Interviewer: The target is an archaeal HPt domain-containing protein.

Target sequence: MSDEFLRMARQEIQSELENLNKIFLSCVNDEQLSNRSVEIARHMHKIKGLAPMMGQEKMGEIAKISDMVVKHISSHGILKGAQGIILDAVKRMSSLCNGQTDIQVDDFKKHVMSTWPDIFEF

Starting minibinder: GIYQLVAEVRRKIAALRPLVAELIPPSQSADLINRVLNNTANGASAWEAEVDANIGRLTRRPEEKIIAHLQDMVEALDMLDDLLQDQKRRNQ

Predicted starting complex, target first:
């Protein structure tokens, strides 16, 4: 059941998502996404680390993929179409945080990985 | 390098286990946290084994990705530590 630790971890994730939502109020194209990519990556990175600790594996997967995309943008510049994809990621994570259980993660992961395969190759 | 990061991951996990036991009563939450610690330890050991199996054959790009994965582990453990330290201060 919920306890004080889980409540604090959830509040931390909610704060990160609120900050991401605020960024996307003014971030409406790929150039603006690139300009704020380091800040976005920090929020994604925190969600990636915290979500598994509260049993939110789907949210953690979305954050991990998004973190990789945004970090690539920070190093290599604008990725065409990235603003829409990362905004979709934030909306999916927000829905998961609000308790929606029907959020599809596999289609999101497949779309992102097929769009930019070089980012995810080892 | 990679071996230093693996050692750091192991050291942080070892420090975190008693803190989790002290601060998080037996619960589903404690089980989730301990599973994260165990998975992190197993992952670090798996990366170490990959490096050992490929001594002298790793190129720069695969090595950089292994380092990035290990750094992500360190950062996740630091986030857990921060939350546990906050919980400890609240209990005092």
């Amino acid at each position: 059941m919920s306890d004080e630790f889980l409540r604090m971890a959830r509040q931390e994730i909610q704060s990160e998502l609120e900050n991401l939502n605020k960024i996307f109020l003014s971030c409406v194209n790929d150039e603006q996404l690139s300009n704020r990519s380091v800040e976005i990556a920090r929020h994604m990175h925190k969600i990636k680390g915290l979500a598994p600790m509260m049993g939110q594996e789907k949210m953690g997967e979305i954050a991990k993929i998004s973190d990789m995309v945004v970090k690539h943008i920070s190093s290599h510049g604008i990725l065409k179409g990235a603003q829409g994809i990362i905004l979709d990621a934030v909306k999916r994570m927000s829905s998961l945080c609000n308790g929606q259980t029907d959020i599809q993660v596999d289609d999101f992961k497949k779309h992102v990985m097929s769009t930019w395969p070089d980012i995810f190759e080892f | 390098g990679i071996y230093q990061l693996v050692a750091e991951v192991r050291r942080k996990i070892a420090a975190l286990r008693p803190l989790v036991a002290e601060l998080i009563p037996p619960s589903q939450s404690a089980d989730l946290i301990n599973r994260v610690l165990n998975n992190t330890a197993n992952g670090a050991s798996a990366w170490e084994a990959e490096v050992d199996a490929n001594i002298g054959r790793l190129t720069r790009r695969p090595e950089e990705k292994i380092i990035a994965h290990l750094q992500d582990m360190v950062e996740a453990l630091d986030m857990l530590d921060d939350l546990l330290q906050d919980q400890k201060r609240r209990n005092q």

All structures and binding changes here are computed predictions, with no measurement to confirm them.

The first candidate is D86P, in the binder's third helix, where Asp86 grazes target Met8. What happens?

Designer: Predicted binding is unchanged, so the starting design remains the incumbent, our best so far. Pro86 makes no lasting target contact, which suggests the original touch contributes little.

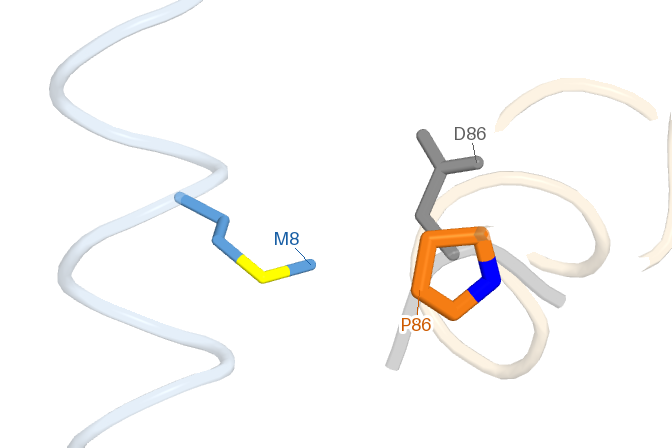
D86P beside target Met8, with the old side chain gray, the new one orange and the target residue blue. Each close-up shows one of several predicted models, with close polar atoms joined by dashes; the text counts only contacts that most of the models share.

Interviewer: In the same helix, Arg61 brushes target Asp118 and Glu121. What about R61L?

Designer: The modelled interaction holds level, and the incumbent stays. Leu61 has no steady partner on the target, and binder Ile66 loses its contact with target Phe122, apparently at little cost.

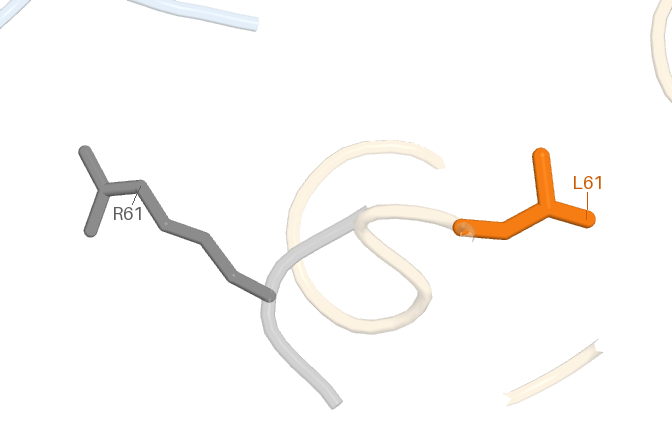
R61L, with the old binder overlaid on the new pose and no target residue near enough to draw.

Interviewer: Val36, in the binder's second helix, rests against target Pro52. How does V36F fare?

Designer: Predicted binding is improved, making this the incumbent. Phe36 lies against target Met53. Binder Met79 also gains target Gly49, while binder Asp72 loses target His45. The larger ring probably fills this nonpolar patch better.

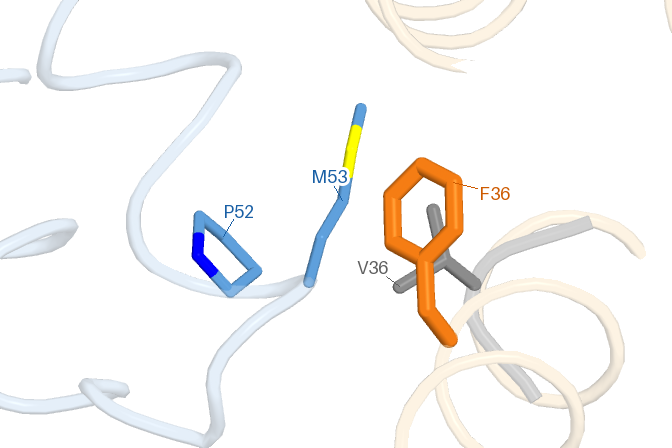
V36F with target Pro52 and Met53.

Interviewer: Next, S27Y changes a loop serine with no steady target contact, and F36R replaces the ring against target Met53. Together?

Designer: The modelled interaction gets much weaker, and neither edit is kept. The binder cannot be placed reliably, so its contacts are unknown. A charge in that nonpolar patch is a plausible cause, but the pair doesn't isolate it.

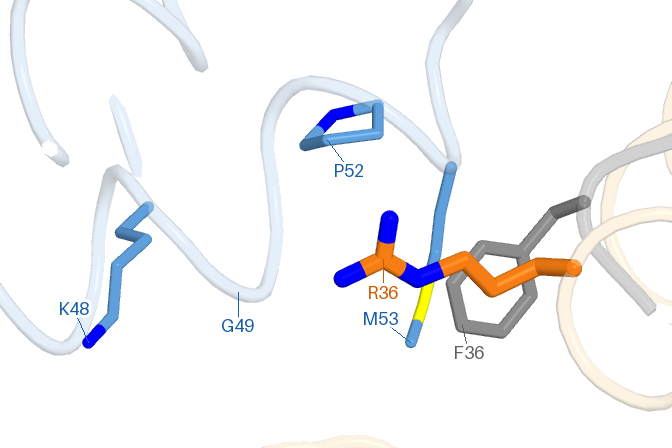
F36R with target Lys48, Gly49, Pro52 and Met53.

Interviewer: And S27G alone, at that same loop serine?

Designer: It leaves predicted binding about the same, so Ser27 stays. Glycine doesn't engage the target either, and a new contact between binder Gln28 and target Leu6 brings no evident benefit.

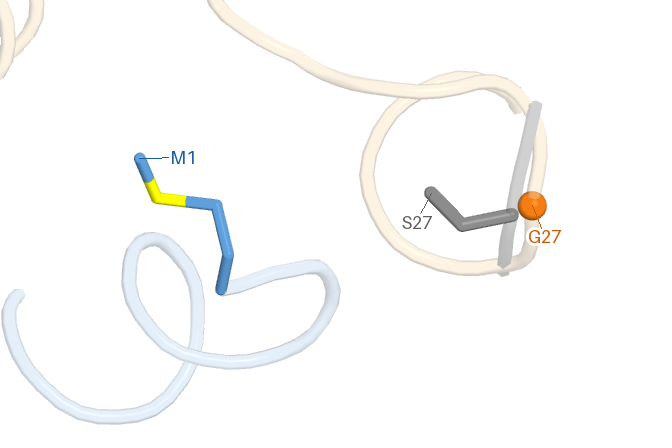
S27G with target Met1.

Interviewer: Asp72, in the binder's third helix, forms a salt bridge with target Lys48. What does D72E do?

Designer: Predicted binding is reduced, and we keep aspartate. Glu72 retains the bridge and binder Gln28 gains target Leu6, so the contacts don't explain the loss. Perhaps the longer side chain is costlier to hold in place.

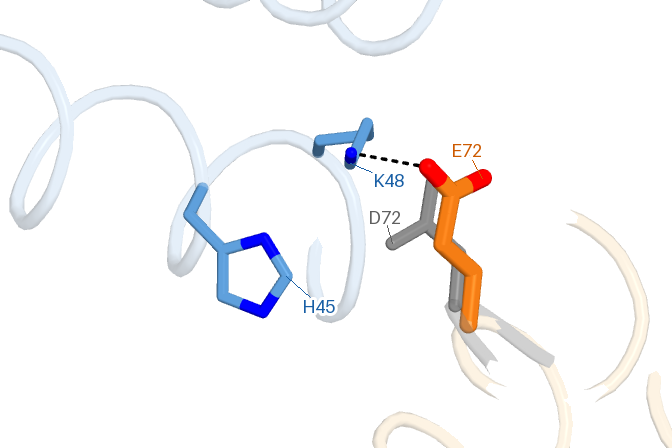
D72E with target His45 and Lys48.

Interviewer: Binder Phe36 meets target Met53, and third-helix Leu83 meets target Phe5. What comes of F36M with L83M?

Designer: A weaker modelled interaction, so both are dropped. Met36 contacts target Pro52, and Met83 spreads across target Phe5, Met8 and Ala9. Binder Met79 loses target Leu50, while binder Asp72 approaches the similarly charged target Asp67. Flexible methionines may fit less snugly, though either edit could be responsible.

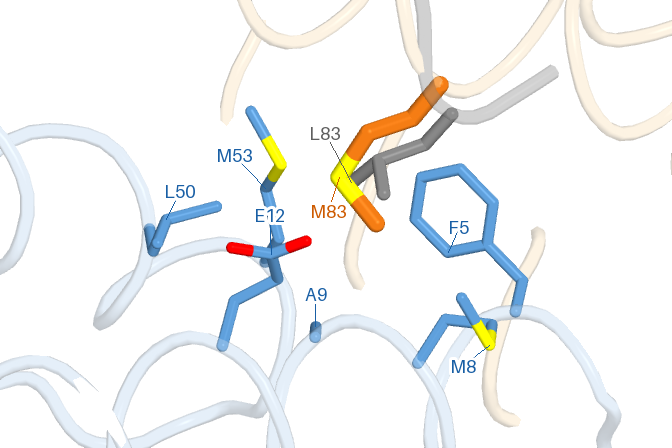
L83M with target Phe5, Met8, Ala9, Glu12, Leu50 and Met53.

Interviewer: Suppose that leucine against target Phe5 becomes aromatic, with L83Y?

Designer: Predicted binding is essentially unchanged, and Leu83 stays. Tyr83 reaches target Phe5 and Met8, and binder Gln28 and Ser29 gain contacts with target Leu6. But binder Ile24 leaves Phe5 and binder Arg90 leaves Met8, so gains and losses may cancel.

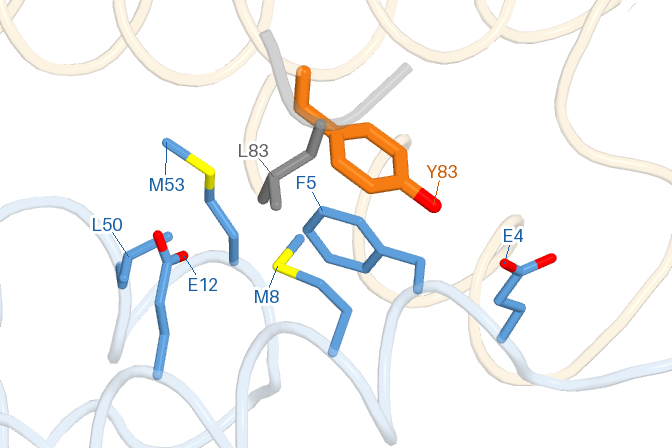
L83Y with target Glu4, Phe5, Met8, Glu12, Leu50 and Met53.

Interviewer: What about F36K alone, replacing the ring on target Met53?

Designer: Predicted binding is sharply reduced, so Phe36 remains. No dependable bound arrangement emerges. Burying a charge against a nonpolar surface is probably costly, which would also fit the arginine candidate.

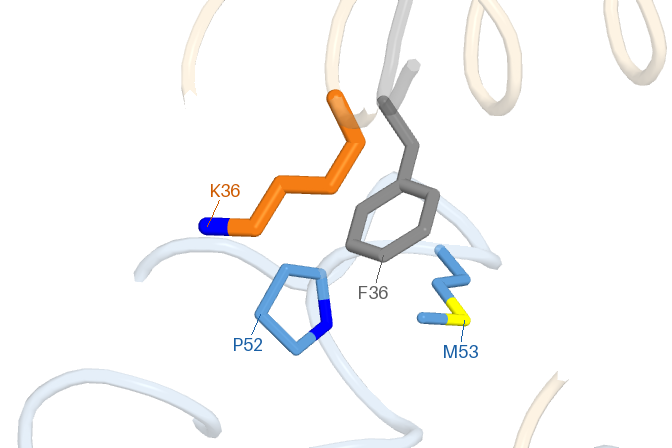
F36K with target Pro52 and Met53.

Interviewer: Glu50, in the binder's second helix, has no consistent target contact. How does E50F do?

Designer: The modelled interaction gets stronger, and this becomes the incumbent. Phe50 meets Phe122 at the target's C-terminus, probably extending the nonpolar cradle that binder Trp47 helps form around that ring.

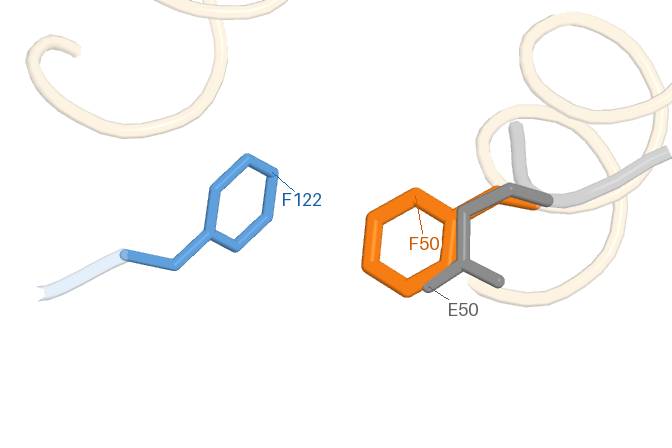
E50F with target Phe122.

Interviewer: Back at binder Leu83, against target Phe5, what follows from L83A?

Designer: A large reduction in predicted binding, so leucine is retained. The complex is too uncertain to read contacts from. Alanine is probably too small to cover Phe5 as leucine, methionine and tyrosine do.

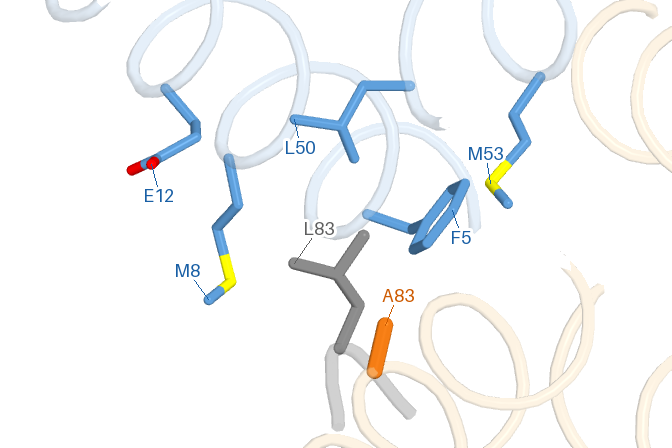
L83A with target Phe5, Met8, Glu12, Leu50 and Met53.

Interviewer: One helical turn along, binder Gln87 lightly touches target Glu4 and Phe5. And Q87I?

Designer: Predicted binding improves, and the edit joins the incumbent. Ile87 settles against target Glu4, Phe5 and Met8, and binder Leu83 and Asp86 also gain Met8. This nonpolar packing seems to outweigh binder Ile24 leaving Phe5 and binder Arg90 nearing the positive target Arg7.

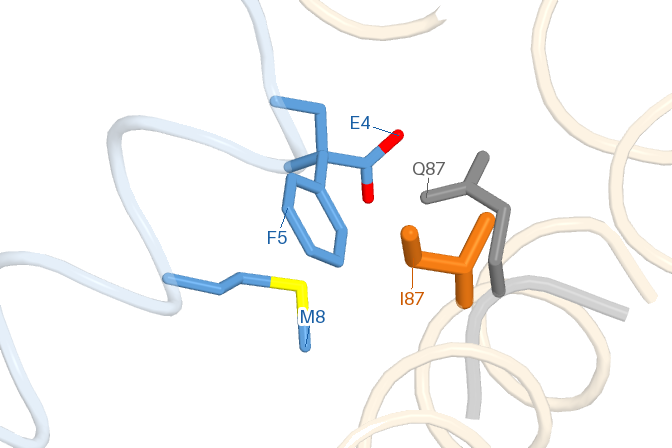
Q87I with target Glu4, Phe5 and Met8.

Interviewer: Binder Phe36 still sits on target Met53. What does F36M do by itself?

Designer: It weakens the modelled interaction, and the incumbent stands. Met36 only skims Met53. Elsewhere, binder Ile24 regains target Phe5, binder Leu83 gains target Ala9, and binder Leu32 trades target Leu6 for Gly55. Being nonpolar seems insufficient at position 36, where the ring's broad, rigid shape probably matters.

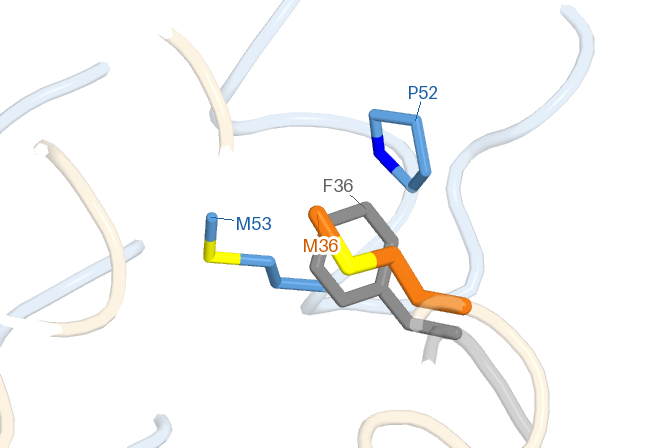
F36M with target Pro52 and Met53.

Interviewer: Binder Phe50 and third-helix Pro62 both touch target Phe122. What happens with F50Y and P62Q?

Designer: Predicted binding is improved, and both carry forward. Tyr50 and Gln62 still touch Phe122, so the contacts offer no clear explanation, and neither edit can take the credit alone.

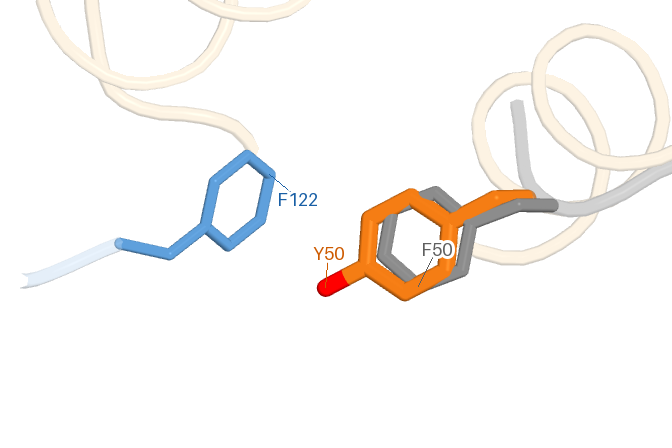
F50Y with target Phe122.

Interviewer: In the binder, second-helix Leu32 touches target Leu6, Met54 and Gly55, while third-helix Glu75 hydrogen-bonds to target His45. What about L32D with E75D?

Designer: Together they strengthen the modelled interaction, giving a new incumbent. Asp32 keeps Met54 and Gly55 but loses Leu6. Asp75 keeps the hydrogen bond and also nestles against His45, and binder Ile24 returns to target Phe5. The shorter acid may fit His45 better, though the edits' contributions aren't separated.

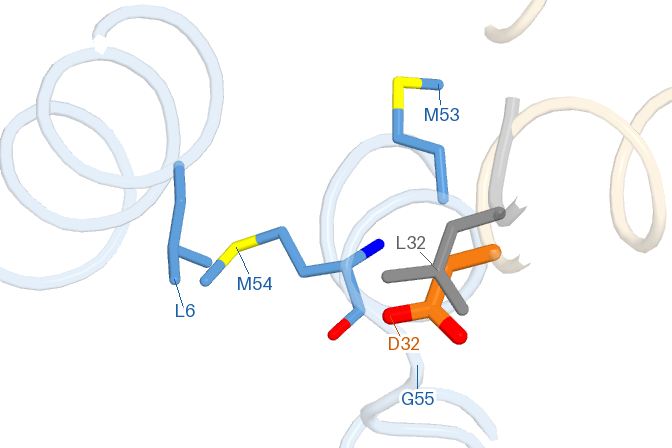
L32D with target Leu6, Met53, Met54 and Gly55.

Interviewer: Binder Tyr50 contacts target Phe122, and binder Asp86 contacts target Met8. How do Y50F and D86R fare?

Designer: There is no appreciable change in predicted binding, so neither is adopted. Phe50 keeps Phe122, while Arg86 keeps Met8 and adds a salt bridge to target Glu12. That bridge may be worth little, or the edits may offset each other.

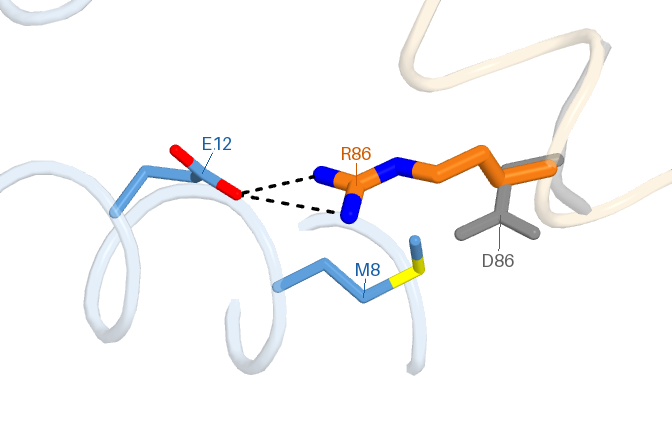
D86R with target Met8 and Glu12.

Interviewer: Which design ranks highest overall?

Designer: The one carrying L32D, V36F, E50Y, P62Q, E75D and Q87I relative to the start. Its predicted binding is greatly improved, and its interface is modelled with confidence.

Final sequence: GIYQLVAEVRRKIAALRPLVAELIPPSQSADDINRFLNNTANGASAWEAYVDANIGRLTRRQEEKIIAHLQDMVDALDMLDDLLQDIKRRNQ

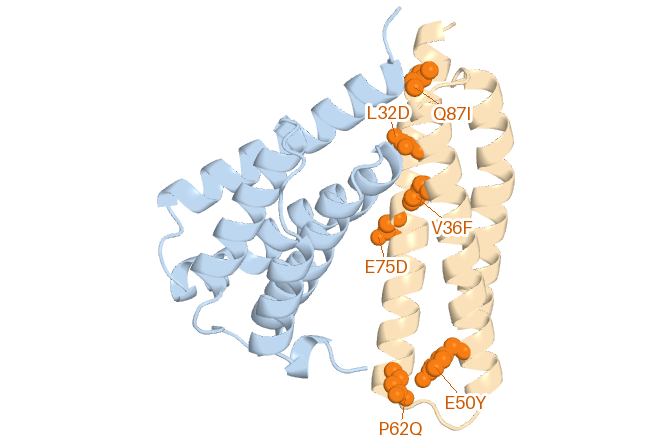
The whole final complex, with the target pale blue, the binder pale orange and side chains that differ from the start as orange spheres.

Interviewer: So what does this target want from a binder?

Designer: The predictions favor covering three nonpolar patches. Target Pro52 and Met53 suit phenylalanine at binder position 36. Target Phe5 and Met8 suit leucine or tyrosine at 83 and isoleucine at 87. Target Phe122 suits an aromatic ring at 50, alongside binder Trp47.

Around these patches, the predictions favor short acids: binder Asp72 against target Lys48 and, less certainly, binder Asp75 against target His45. Binder Asp75, Asp32 and Gln62 are supported only as parts of paired edits.

They argue against a positive charge or methionine at 36, alanine at 83 and glutamate at 72. Extra contacts alone don't guarantee better predicted binding, and the clearest gains come from nonpolar side chains that appear to match their patch in size and shape.